# Reviewing a nanobody against a DUF3788 family protein

The site on this DUF3788 family protein from Rhodospirillales posed a problem of mixed chemistry. Its largely helical surface set aliphatic and aromatic side chains among aspartates and glutamates. Covering nonpolar groups is generally favorable, but taking water away from a carboxylate is costly unless a polar partner replaces it.

Target sequence: MALFSSADDKNESAAAPVDPAWVRSAKGHFNRLIYLEPDEIGLSGQGGVYVIWHKGVRPQWLYAGSTGDLGRTLVQALDNEDIYSYEPRGGLWCTWSFIRPEYRDGAVLYLRRLLKTVIPPHPGDEIDENKVQPVPVLPPG

Starting nanobody sequence: DVQLVESGGGLVQPGGSLRLSCAASESGYVSGIMAWYRQGPGEQRELVAVILSSGFIVYADSVKGRFTISRDNAKNMVYLLMSNLRPEDTAVYYCNRIGHSPWGQGTQVTVSS

Predicted complex (target, then binder):
């Protein structure tokens, strides 16, 4: 499914952010990271863009990234001390979008800048800002 | 395929204790992120406790202070020590590795006077 169109067939002066259709639970809420059951919701082996944040008195956007396997990646995030150390601060929450591979880096770059995510990119998850054009997307919310 | 076998359930009076065990069929399996879940009659399965690969532990609010998750990697076992049991703890308890799973058969815990 194409969630985004590149600027190659648009005549736009400033492209409005596209809604990436961030996934919510059946009750309309975002998912708690520690309660995620990727196989039961069909997430294993699915690629896309994901966002992790914590709630509480001072909520913060923690991380945005892309992957070829959302299920594995989101579960592995629980083993990252930079991420799981925030669970006591009000709980970890997550969402994702099945953005096509060609747009993932641009969307992540845009989101990292927009949300000011507090955890720097993991090794190997850096985006070369000189080579990647931001792809404007609406933030979760 | 890895098999997970839960055991240690039974009938116990309110205020009692039980220790649940989860045996995995393959070495190294329980070193991942392991969790206990429970499902009461007519209810959806809910998380009870999780132990991360690092050893960091999170409990559901309803069991915090009463239940203890642990593991023994050498024996390929995960445990749930349940104390001060209440009737609302009545459920089938399952263990699983987060991220993958066939589910085991579970072990029934019944808290009744």
């Amino acid at each position: 499914m194409a969630l985004f169109s590149s600027a190659d067939d648009k005549n736009e002066s400033a492209a409005a952010p596209v809604d990436p259709a961030w996934v919510r639970s059946a009750k309309g809420h975002f998912n708690r990271l520690i309660y995620l059951e990727p196989d039961e919701i069909g997430l294993s082996g699915q690629g896309g863009v994901y966002v992790i944040w914590h709630k509480g008195v001072r909520p913060q956007w923690l991380y945005a990234g892309s992957t070829g396997d959302l299920g594995r990646t989101l579960v592995q995030a629980l083993d990252n001390e930079d991420i799981y150390s925030y669970e006591p601060r009000g709980g970890l929450w997550c969402t994702w979008s099945f953005i096509r591979p060609e747009y993932r880096d641009g969307a992540v770059l845009y989101l990292r800048r927009l949300l000011k995510t507090v955890i720097p990119p993991h090794p190997g998850d850096e985006i070369d800002e000189n080579k990647v054009q931001p792809v404007p997307v609406l933030p979760p919310g | 395929d890895v098999q997970l076998v839960e055991s240690g359930g039974g009938l116990v009076q309110p205020g009692g204790s039980l220790r649940l065990s989860c045996a995995a069929s393959e070495s190294g399996y329980v070193s991942g992120i392991m969790a206990w879940y429970r499902q009461g009659p007519g209810e959806q399965r809910e998380l009870v406790a999780v132990i991360l690969s690092s050893g960091f532990i999170v409990y559901a609010d309803s069991v915090k202070g009463r239940f203890t998750i642990s593991r023994d990697n050498a024996k390929n076992m995960v445990y749930l020590l349940m104390s001060n049991l209440r009737p609302e703890d009545t459920a089938v308890y399952y263990c699983n590795r987060i991220g993958h799973s066939p589910w085991g058969q579970g072990t029934q815990v019944t808290v009744s006077s």

All structures and changes in binding described here were computed, and none was measured in an experiment. Residues are numbered sequentially along each chain, without an antibody numbering scheme. Each step changed the parent sequence, meaning the best design up to that point.

## 1. Glycine in place of Ser54

Ser54, in the binder's CDR2 loop, lay against target Tyr84 and hydrogen bonded to it. Introduced into the parent sequence, glycine at this position produced a gain in predicted binding and was carried forward.

Gly54 had no lasting contact, and the binder shifted. Its Val50 reached target Tyr84, and its Leu52 traded target Leu78 for Asp79 and Glu81. Binder Leu47 and Phe56 left target Tyr35 and Tyr84, respectively. Glycine's small size or backbone freedom may have allowed a fit worth more than the lost hydrogen bond.

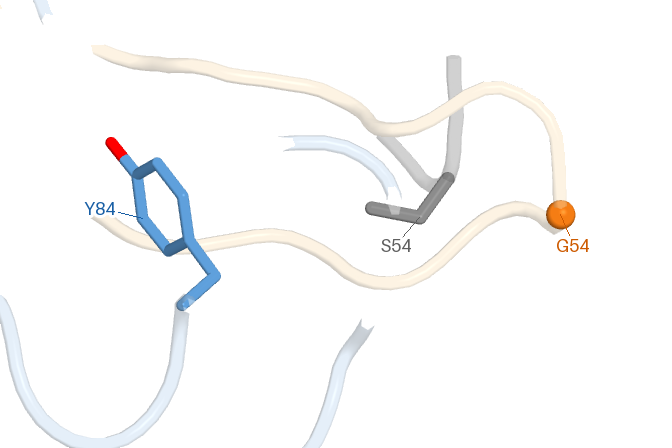
Glycine in place of binder Ser54 is shown near target Tyr84, with the old side chain gray, the new residue orange and the target blue. Only one of the repeated predictions is pictured each time, with dashes for its possible hydrogen bonds; the discussion ignores those that don't recur across predictions.

## 2. Phenylalanine in place of Gly54

The binder's new Gly54, which had no steady partner, was changed to phenylalanine. With this change in place, the target was predicted to be engaged far worse than by the parent sequence, so glycine stayed.

The variant could not be placed reliably, leaving no contacts to explain the loss. Since glycine had also outdone serine, the loop probably needed a small or flexible residue here.

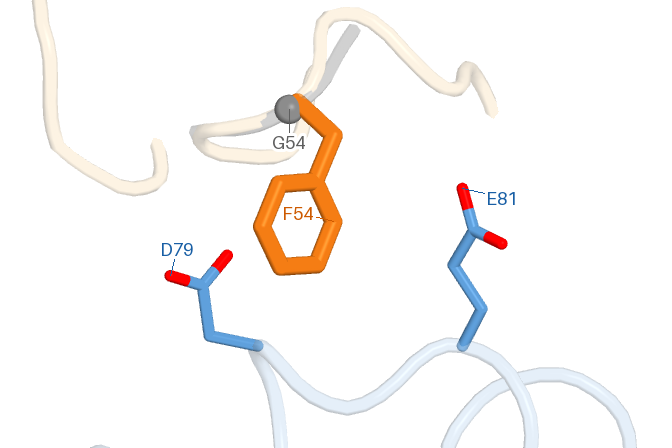
Phenylalanine in place of binder Gly54 is laid onto the parent's pose beside target Asp79 and Glu81.

## 3. Phenylalanine in place of Val50

Binder Val50, in CDR2, rested against target Tyr84. Modelled engagement by the phenylalanine variant waned sharply, and valine was retained.

No trustworthy binding arrangement emerged. A ring might in principle stack with tyrosine, but the space that held valine may have been too small for one.

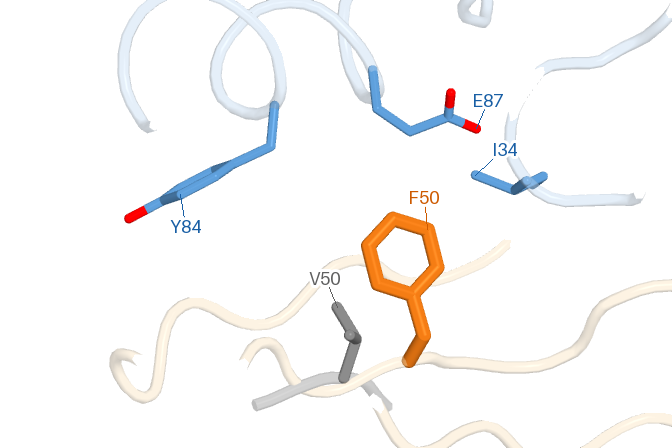
Phenylalanine in place of binder Val50 is shown with target Ile34, Tyr84 and Glu87.

## 4. Tyrosine in place of Ser53

Binder Ser53, in CDR2, hydrogen bonded to target Asp79 through both its backbone and its side chain. Putting tyrosine here produced a large loss in predicted binding, and the change was dropped.

The binder's placement became uncertain. Tyrosine keeps a hydroxyl but holds it much farther from the backbone, so it plausibly crowded the loop without reproducing serine's bond.

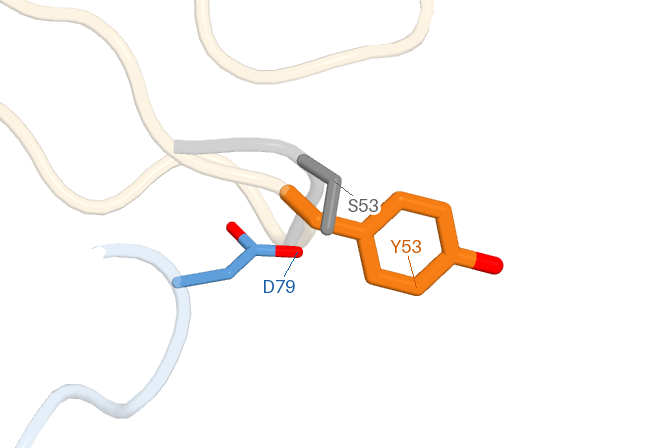
Tyrosine in place of binder Ser53 is overlaid on the parent's pose near target Asp79.

## 5. Arginine in place of Phe56

Binder Phe56, also in CDR2, leaned on target Glu81. With arginine there, the target was expected to be bound far less well, and the parent sequence stood.

There was no dependable model of the complex to interpret. Although arginine offered a charge complementary to the glutamate, the flat nonpolar ring may have mattered more, either to the interface or to the loop's shape.

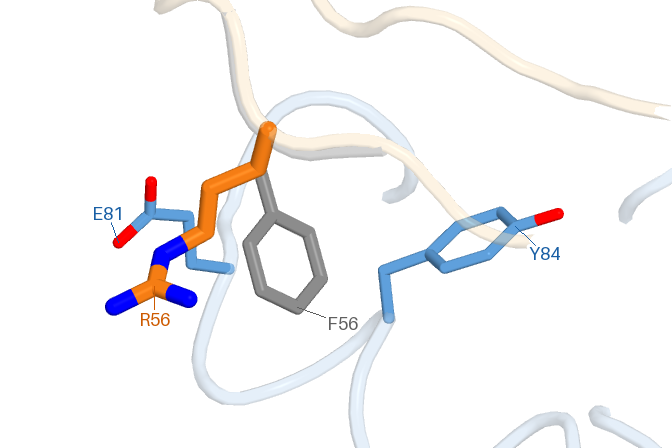
Arginine in place of binder Phe56 is laid onto the parent's pose with target Glu81 and Tyr84.

## 6. Glutamate in place of Ile33

Binder Ile33, in CDR1, sat against target Leu78 and Asp79. Computed engagement by the glutamate variant fell steeply, so isoleucine remained.

This variant found no convincing position on the target. Glutamate would likely have removed nonpolar cover from the leucine while bringing a negative charge up to the aspartate.

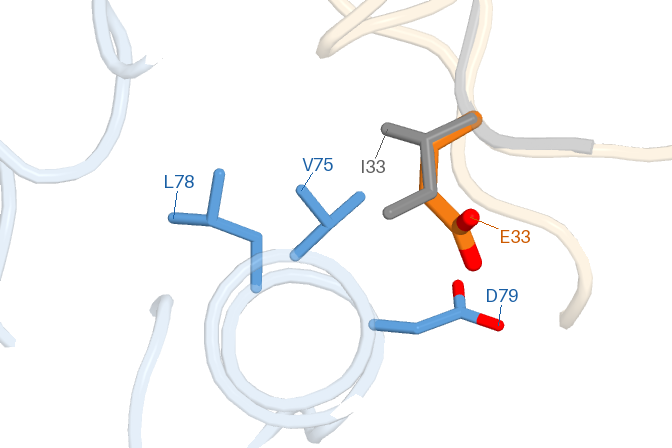
Glutamate in place of binder Ile33 is superimposed on the parent's pose by target Val75, Leu78 and Asp79.

## 7. Phenylalanine in place of Leu52

Binder Leu52, in CDR2, touched target Asp79, Glu81 and Tyr84. Brought into the parent sequence, phenylalanine produced a gain in predicted binding and was kept alongside Gly54.

The binder shifted again, with the ring against target Leu78, Tyr84 and Glu87. Binder Ile33 gained a backbone hydrogen bond to target Asp79, while framework Arg45 formed a salt bridge with target Glu37 and framework Leu47 regained target Tyr35. In exchange, binder Val50 and Phe56 left target Tyr84 and Glu81, respectively, and binder Ser53 lost its backbone bond to Asp79. The broader ring probably suited the nonpolar patch, though the gain may have come partly from the wider rearrangement.

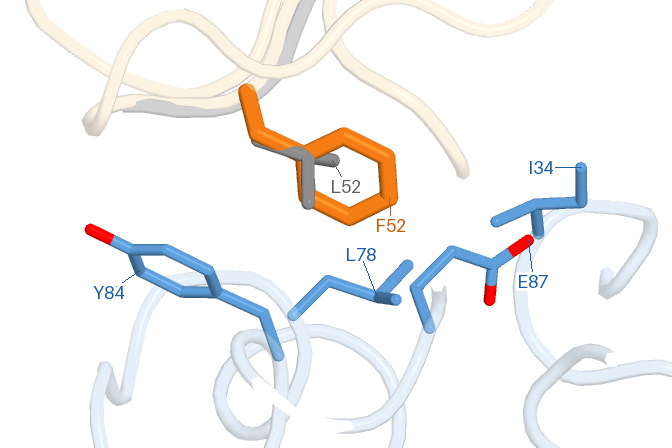
Phenylalanine in place of binder Leu52 is shown with target Ile34, Leu78, Tyr84 and Glu87, the old binder laid onto the new pose.

## 8. Glycine in place of Ser53

Binder Ser53 now contacted target Tyr84 and still hydrogen bonded to Asp79. With glycine in its place, the target was predicted to be engaged better than by the parent sequence, and Gly53 joined Phe52 and Gly54.

Gly53 only grazed Tyr84, but binder Arg97 formed a salt bridge with Asp79. Removing the serine may have freed that carboxylate for a charged partner. A preference for little bulk here would also fit the earlier tyrosine result.

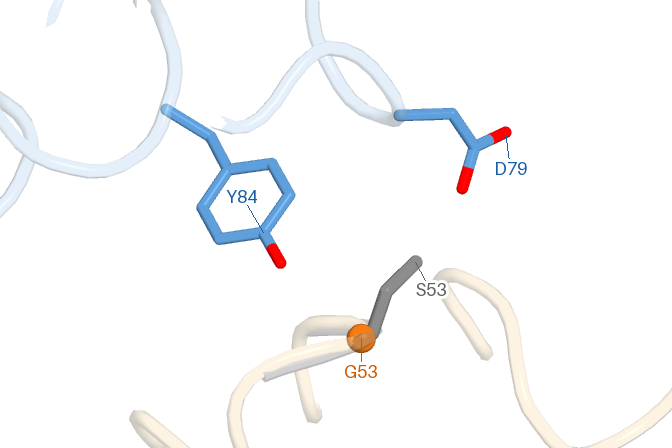
Glycine in place of binder Ser53 is shown beside target Asp79 and Tyr84.

## 9. Serine in place of Arg97

Binder Arg97, the CDR3 residue paired with target Asp79, was changed to serine. Predicted engagement by this variant weakened greatly, and arginine was retained.

Ser97 made no persistent contact, and binder Ile33 no longer nestled against Asp79. Serine was presumably too short, besides being uncharged, to serve this carboxylate, which supported the idea that the salt bridge contributed to the previous gain.

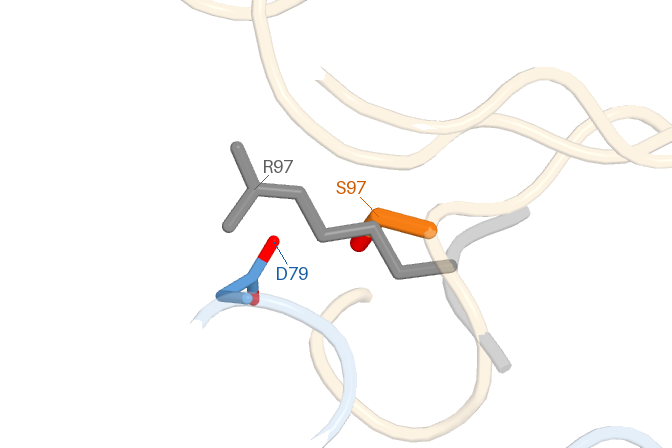
Serine in place of binder Arg97 is shown with target Asp79.

## 10. Arginine in place of Ser101

Binder Ser101, in CDR3, hydrogen bonded to target Asp39. Introducing arginine produced essentially no net change in computed binding, so the parent sequence kept serine.

Arg101 lay along Asp39 and formed a salt bridge with it. The cost of ordering and partly desolvating a long side chain may have cancelled any advantage over the existing hydrogen bond.

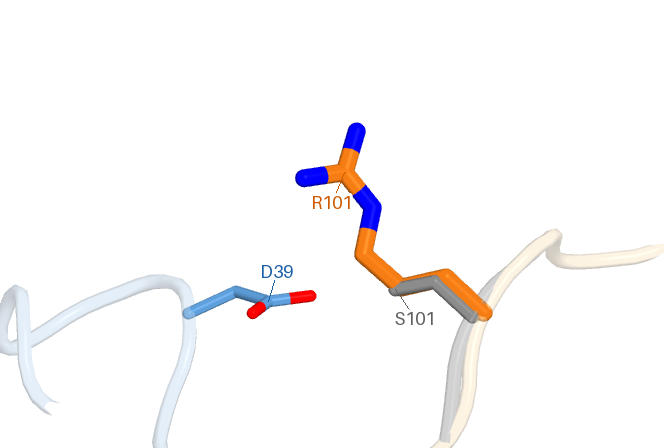
Arginine in place of binder Ser101 is shown next to target Asp39.

## 11. Serine in place of Val58

Binder Val58, in CDR2, fitted against target Ile34 and Glu87. With serine there, the target was held far worse in the prediction, and valine stayed.

Ser58 kept only a faint contact with Glu87. Binder Phe52 also parted from target Leu78, and binder Ile33 lost its packing with target Asp79. Valine's nonpolar branches appeared both to cover Ile34 and to steady the surrounding interface.

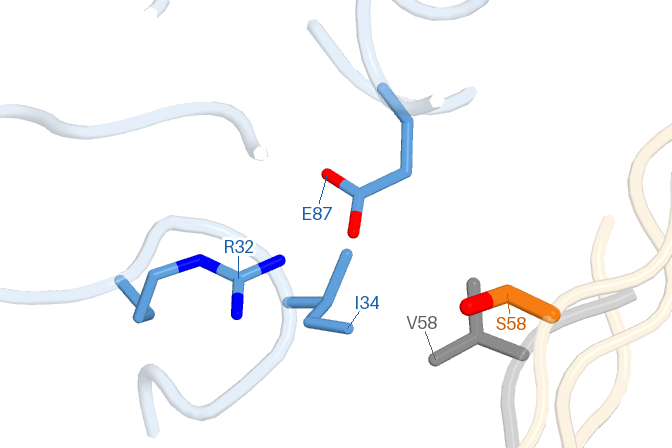
Serine in place of binder Val58 is shown among target Arg32, Ile34 and Glu87.

## 12. Leucine in place of Phe52

Binder Phe52, by now touching target Ile34, Leu78, Tyr84 and Glu87, was returned to leucine. Modelled engagement by this variant dropped markedly, so phenylalanine remained.

Leucine reached only Leu78. Binder Phe56 moved onto Tyr84, but binder Ile33 lost its backbone bond to target Asp79. Phenylalanine had thus been favored with either serine or glycine at position 53, probably because its ring spanned more of this patch.

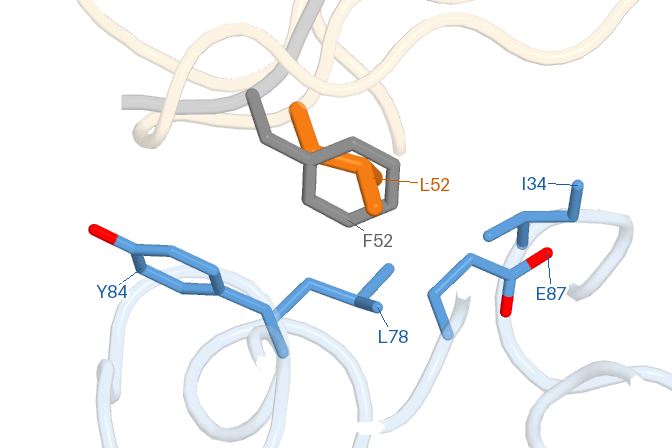
Leucine in place of binder Phe52 is shown with target Ile34, Leu78, Tyr84 and Glu87.

## 13. Asparagine in place of Ile33

Binder Ile33 pressed against target Leu78 and Asp79, with its backbone hydrogen bonded to the latter. Placed in the parent sequence, asparagine produced a large loss in predicted binding and was not kept.

Asn33 hydrogen bonded to the backbone of target Leu78 and touched Tyr84. However, binder Phe52 lost Leu78, binder Val58 lost target Glu87, and the salt bridge from binder Arg97 to Asp79 broke. Together with the glutamate result, this suggested a need for nonpolar bulk, since even a neutral polar residue fared poorly.

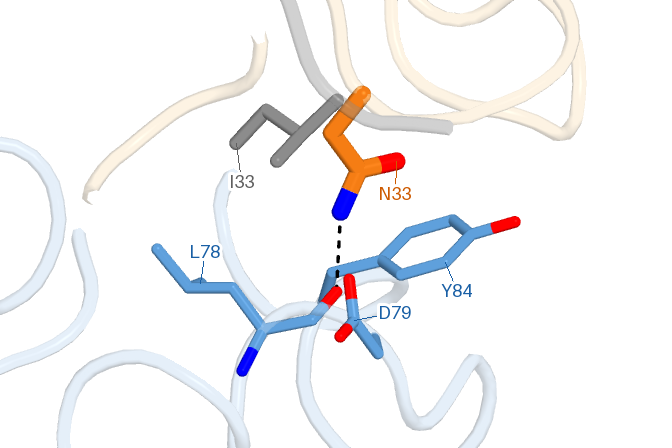
Asparagine in place of binder Ile33 is shown near target Leu78, Asp79 and Tyr84.

## 14. Aspartate in place of Gly32

Binder Gly32, in CDR1, just brushed target Asp79. With aspartate in place, the target was expected to be engaged far worse than by the parent sequence, and glycine was retained.

The new carboxylate sat close to Asp79, which lost both its salt bridge with binder Arg97 and its packing with binder Ile33. Repulsion between like charges was the likeliest cause, although added bulk could have contributed.

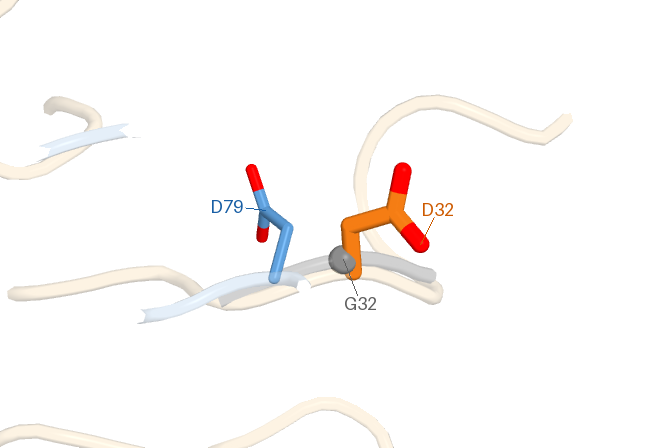
Aspartate in place of binder Gly32 is shown beside target Asp79.

## 15. Glutamine in place of Gly99

Binder Gly99, in CDR3, made glancing contact with target Leu36, Pro38 and Val75. Computed engagement by the glutamine variant waned, and the parent sequence was unchanged.

Gln99 settled against target Glu37, while neighboring binder Ile98 came away from target Ile34. Making room for a side chain may have moved the loop and cost a more useful nonpolar contact.

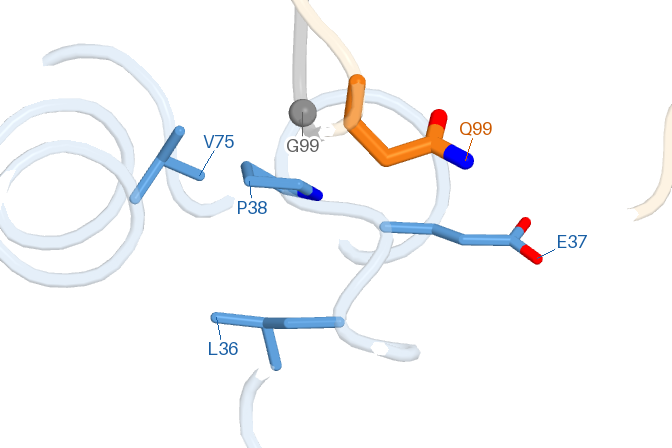
Glutamine in place of binder Gly99 is shown with target Leu36, Glu37, Pro38 and Val75.

## The resulting design

The best design came from step 8 and was predicted to bind far better than the starting nanobody, with a confidently modelled interface. It carried phenylalanine in place of Leu52 and glycine in place of both Ser53 and Ser54.

Final nanobody sequence: DVQLVESGGGLVQPGGSLRLSCAASESGYVSGIMAWYRQGPGEQRELVAVIFGGGFIVYADSVKGRFTISRDNAKNMVYLLMSNLRPEDTAVYYCNRIGHSPWGQGTQVTVSS

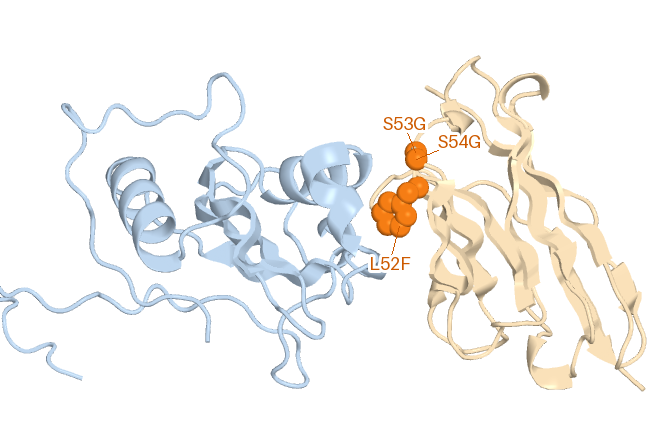
The whole final complex is shown with the target pale blue, the binder pale orange and the changed positions 52, 53 and 54 as orange spheres.

## What this target wants from a binder

The predictions favored a nonpolar center over target Ile34, Leu78 and Tyr84, with an aromatic ring at binder position 52 and branched aliphatic side chains at 33 and 58. Binder Phe56 extended this surface to target Glu87 and Pro88. Binder Leu47 and Ile98 also contributed contacts, though neither was varied. Glycine was preferred at binder positions 53 and 54, and in the final model the Gly54 backbone hydrogen bonded to target Tyr84.

Among the polar contacts, the best supported was the salt bridge from binder Arg97 to target Asp79, which also accepted a hydrogen bond from the binder's Ile33 backbone. Binder Arg45, never varied, paired with target Glu37 and Glu40. Target Asp39 was served about equally by serine or arginine at binder position 101, so extra positive charge was no automatic benefit on this acidic surface.

On the binder, the predictions argued against acidic residues at 32 and 33 near target Asp79, polar replacements at 33, 56 and 58, loss of Arg97, and larger side chains at 50, 53, 54 and 99.